The target is a GGDEF domain-containing protein from Shewanella xiamenensis.

Target sequence: RPGYYSPISCSNMAMLWLIYEGILQPYVLVLIDVDFFKQINDQFGHQFGDSVLRRVADILAVTFTRGQVYRFGGDEFACLFPLEDKAELVNNLNRLLDTIRLQQWREKQCRVTLSIGIAIGPKLPQKLFESADAALYRSKAAGRDCWHLG

Starting binder: DDDDDEDDEDEESRYNRERLAMIVLMYIGAVYKQIKERLRQNGDDGDSEEARELLEALEEIYLFALEEFFKNFGDPGDPDVVRFAFEMFREAE

Every structure and binding outcome here is a prediction from modeled complexes, not a measurement.

The first trial combines D1S, I23V and V24S, which seem to enhance predicted affinity. The binder's smaller Val23 keeps isoleucine's hydrophobic contacts with target Leu29 and Phe129. Position 24, previously without a steady partner, now grazes target Pro125, while position 1 stays unengaged. No single replacement can take the credit, and all three enter the current lead.

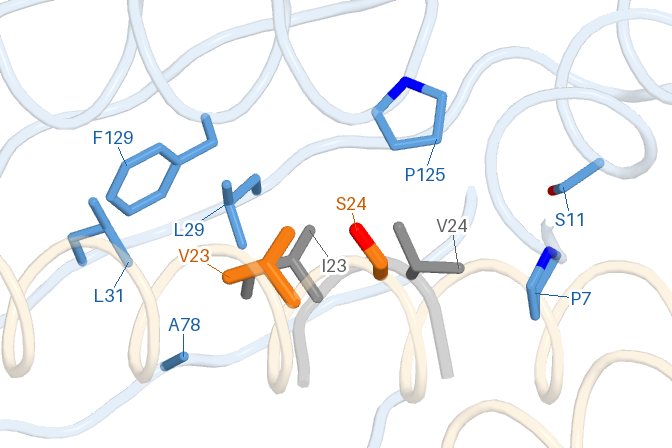
I23V and V24S near target Leu29, Pro125 and Phe129, with old side chains in gray, new ones in orange and target residues in blue. The close-ups each come from a single predicted structure, whose polar contacts are dashed; only those that persist from model to model count as bonds in the text.

Q34H likely favors complex formation in the model. The binder's glutamine hydrogen-bonds to target Tyr27 and the backbone of target Ile23. In a shifted pose, histidine keeps a bond to that tyrosine and rests against target Leu18, Ile23 and Tyr27. A ring that can both pack and hydrogen-bond may suit this mostly hydrophobic patch. His34 is carried forward.

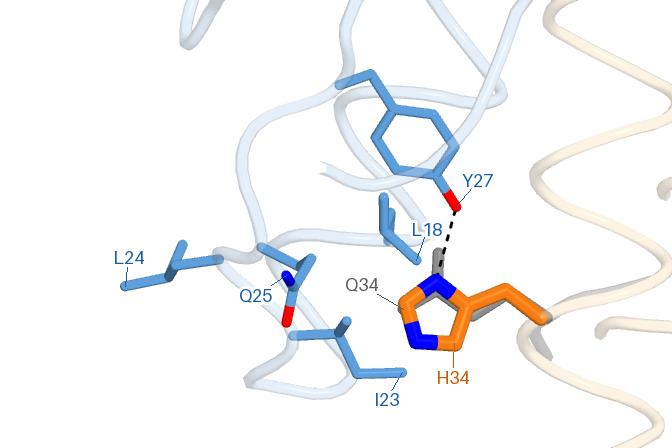
Q34H beside target Leu18, Ile23 and Tyr27.

With L20F, F64L and E68H, the binder's predicted grip on the target loosens. The bulkier Phe20 trades target Ile8 for Pro125, binder positions 64 and 68 both leave target Tyr5, and the pose moves. Any of these could contribute, and the current lead stays.

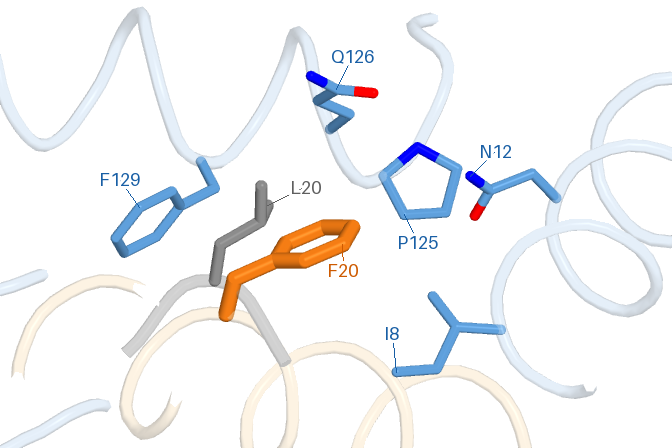
L20F among target Ile8, Pro125, Gln126 and Phe129.

M22K seems to enhance computed affinity. Like methionine, lysine has a long chain to lay against target Phe72, but its amino tip adds a hydrogen bond to that residue's backbone. Gaining a bond while keeping the packing plausibly explains the result, and Lys22 joins the current lead.

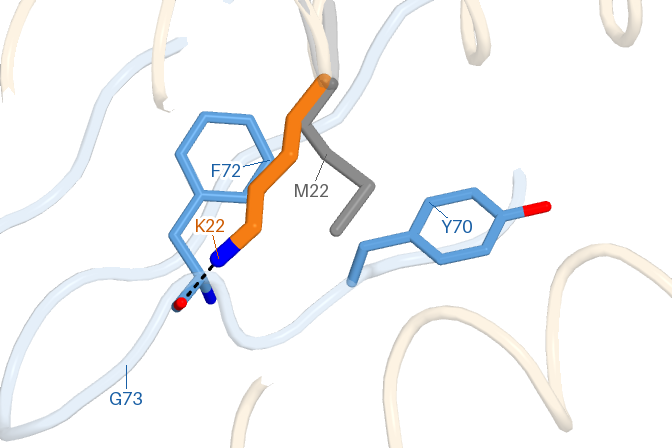
M22K beside target Tyr70, Phe72 and Gly73.

S13E likely leaves modeled complex formation about unchanged. Neither serine nor glutamate at this spot in the binder's first helix has a lasting target contact, so the new charge appears to have little to act on. It is not kept.

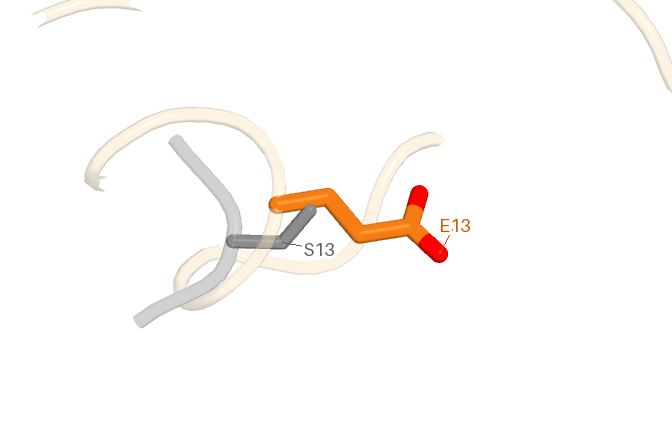
S13E, with no target residue near enough to draw.

The grip of the I61E variant is predicted to loosen. Ile61, in the binder's second helix, nestles against target Cys10, Met13 and Trp17. Glutamate retains only Cys10, and the binder shifts. A charged group is probably costly to bury against these sulfur-containing and aromatic side chains, and isoleucine stays.

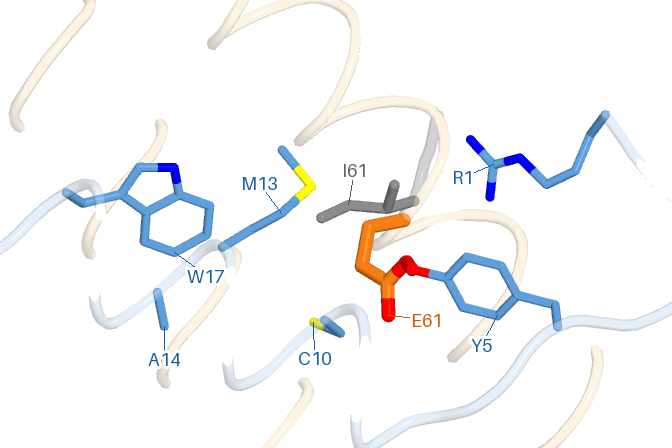
I61E near target Cys10, Met13 and Trp17.

Y27V seems to diminish predicted affinity. The binder's Tyr27, in the first helix, spans target Ser11, Met15, Tyr27, Leu80 and Pro125. Valine keeps most of these but loses the target's tyrosine, as does the packing of binder His34. It may simply be too short, and it is dropped.

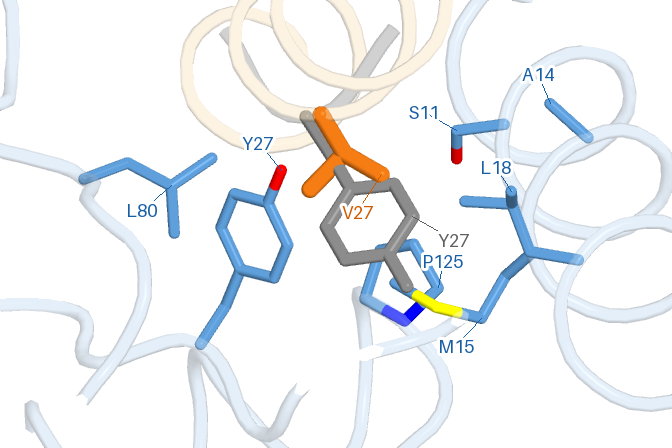
Y27V among target Ser11, Met15, Tyr27, Leu80 and Pro125.

Together, D10E, L20S and I61E likely disfavor complex formation in the model. Binder position 10 lies in a loop and has no steady partner either way. Ser20 gives up target Ile8 and Gln126. As the pose changes, Glu61 finds a hydrogen bond to target Ser11, apparently too little to repay the lost packing. None is adopted.

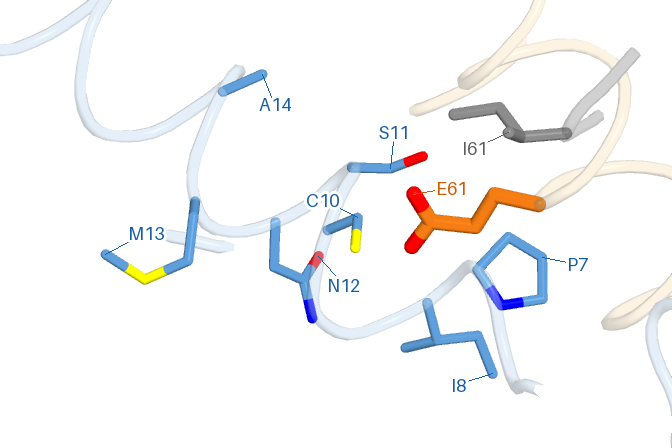
I61E near target Cys10, Ser11 and Met13.

With L20S alone, the computed grip loosens. The binder's leucine reaches target Ile8, Gln126 and Phe129, whereas small, polar serine reaches only Phe129. This trial isolates a cost at position 20, probably from lost hydrophobic surface, so leucine remains.

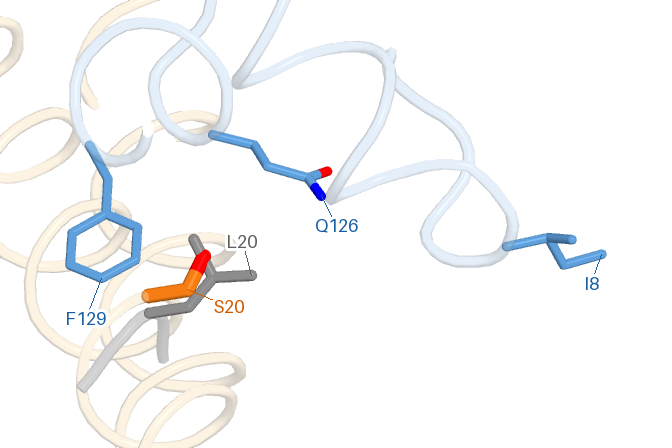
L20S beside target Ile8, Gln126 and Phe129.

The combination of D10E, I35V and I61E seems to diminish predicted affinity sharply. Shortening binder Ile35 removes its contact with target Leu18, while Glu61, like Glu10, has no stable partner. The pose shifts, and binder Lys22 moves its backbone bond from target Phe72 to Arg71. Weakening hydrophobic contacts on both helices may compound the damage, though I35V is not tested alone. The current lead stands.

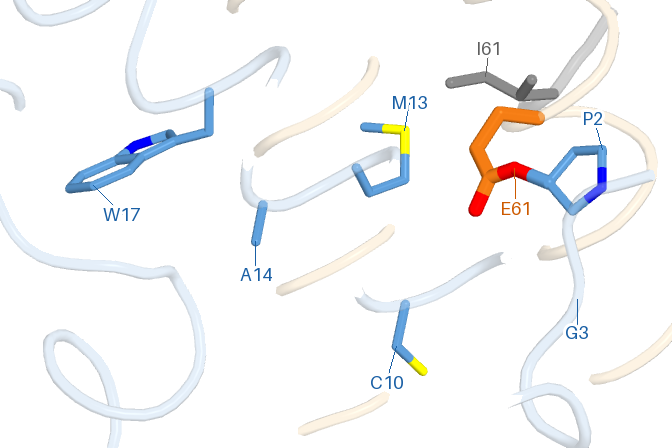
I61E with target Cys10, Met13, Ala14 and Trp17.

L54Y, Y62W and E91L likely disfavor modeled complex formation. Binder Leu54 touches target Trp17 and Glu21, but tyrosine keeps only Trp17. Position 62 still has no steady contact, and position 91 still just brushes target Gln68 and Tyr70. Binder His34 also loses its hold on target Tyr27. The cause cannot be pinned on one replacement, and all are set aside.

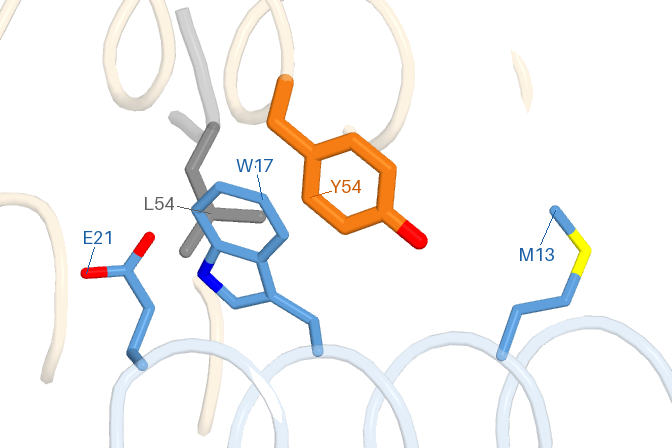
L54Y near target Met13, Trp17 and Glu21.

The grip of the V23A variant is expected to loosen greatly. Binder Val23 sits against target Leu29, Phe72 and Phe129, and alanine's lone methyl group may leave that hydrophobic cluster underfilled. The variant cannot be placed reliably on the target, so there are no new contacts to check this against. Valine stays.

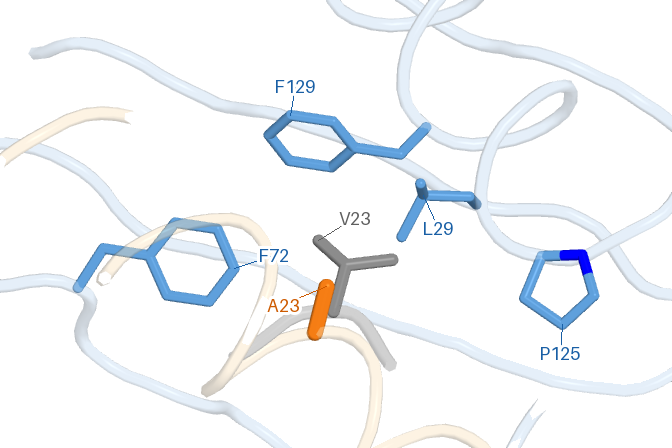
V23A with target Leu29, Phe72 and Phe129.

Y27L seems to diminish computed affinity substantially. Leucine keeps target Leu80 and Pro125 and picks up Leu128, but loses target Ser11, Met15 and Tyr27. Binder His34 also loses its hydrogen bond. Taken with Y27V, this suggests that hydrophobicity cannot substitute for tyrosine's reach and broad ring. The current lead is unchanged.

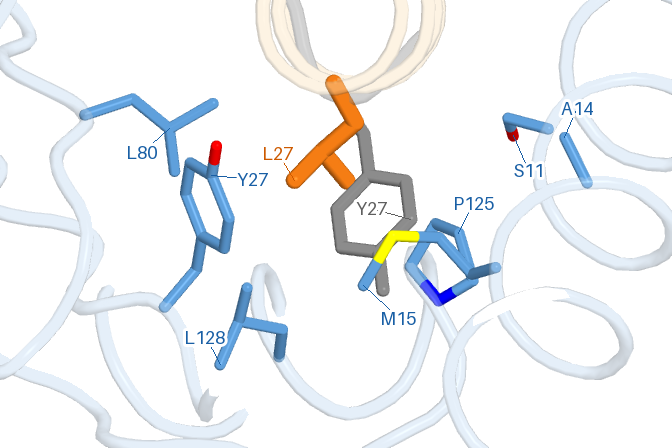
Y27L among target Met15, Tyr27, Leu80, Pro125 and Leu128.

L20F, H34Y and A65L likely disfavor complex formation, by a large predicted margin. The pose changes, and binder Phe20 again swaps target Ile8 for Pro125. Tyr34 lacks histidine's bond to target Tyr27 and only skims target Ile23, while Leu65 exchanges target Pro7 and Cys10 for Ile8. Each replacement adds bulk, so crowding is possible, but their effects cannot be separated. None is kept.

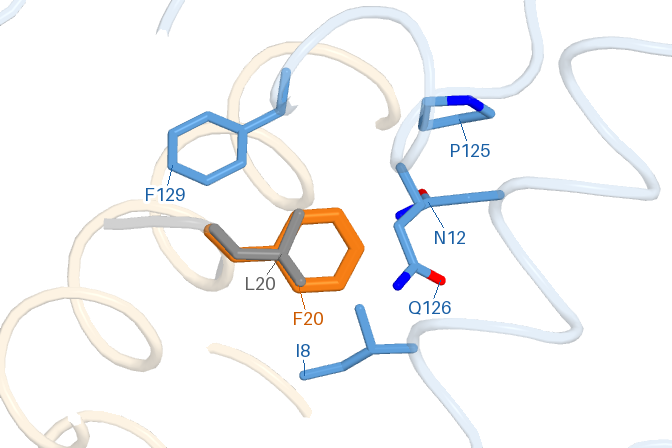
L20F near target Ile8, Pro125, Gln126 and Phe129.

The modeled grip of the I28L variant loosens. Binder Ile28 meets target Cys10 and Ser11, but leucine meets only Cys10, and binder Tyr27, Ala30 and His34 lose contacts too. The side chains are the same size, so branching probably matters here. Isoleucine is retained.

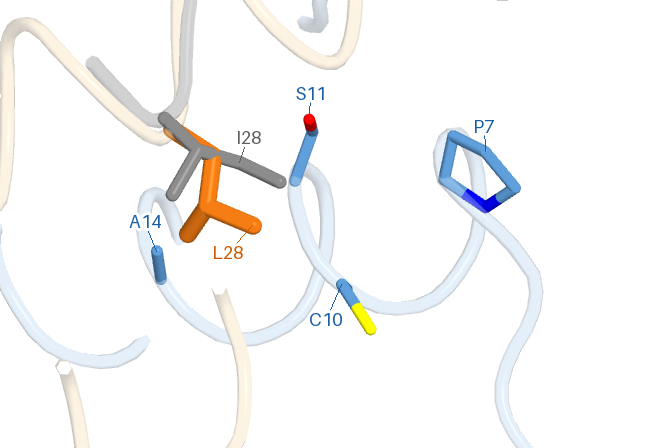
I28L beside target Cys10 and Ser11.

L58K seems to diminish predicted affinity severely. Leu58, in the binder's second helix, lies against target Ala14 and Trp17. Lysine finds no lasting contact, and the binder shifts. Unlike at position 22, its charged tip apparently has no partner to compensate for a nonpolar setting, and it is discarded.

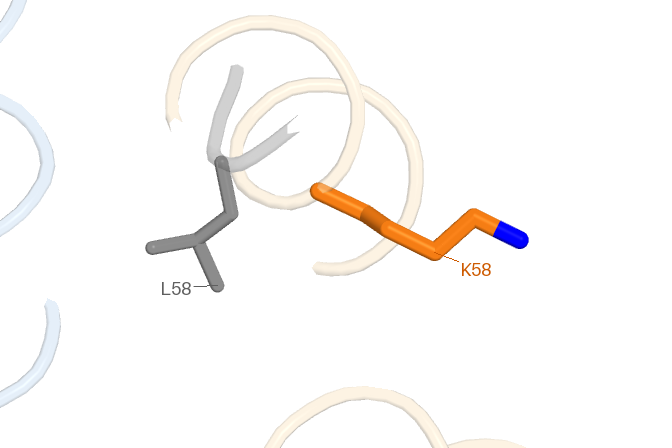
L58K, with the old binder laid onto the new pose and no target residue near enough to draw.

The best design carries D1S, M22K, I23V, V24S and Q34H, and is predicted to bind far better than the start, with a confidently modeled interface.

Final binder: SDDDDEDDEDEESRYNRERLAKVSLMYIGAVYKHIKERLRQNGDDGDSEEARELLEALEEIYLFALEEFFKNFGDPGDPDVVRFAFEMFREAE

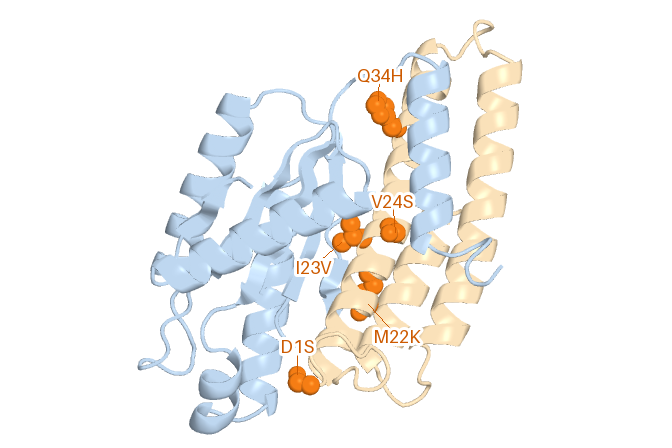
The whole final complex, with the target in pale blue, the binder in pale orange and side chains that differ from the start as orange spheres.

For this target, the predictions favor a closely fitted hydrophobic face. On the binder's first helix, that means leucine at 20, more bulk than alanine at 23 (valine suffices), tyrosine's long ring at 27 and isoleucine's shape at 28. On the second, nonpolar Leu58 and Ile61 cover the patch around target Trp17.

Polar side chains are favored where they both pack and bond: binder Lys22 with target Phe72, and binder His34 with target Tyr27. The binder's Arg19 also forms salt bridges with target Glu76 and Asp133, though no trial tests them. The predictions argue against shrinking positions 20, 23 or 27 further and against putting charge at 58 or 61. Added bulk at 20, 34, 54 or 65 also looks unpromising, but that evidence comes only from combined replacements.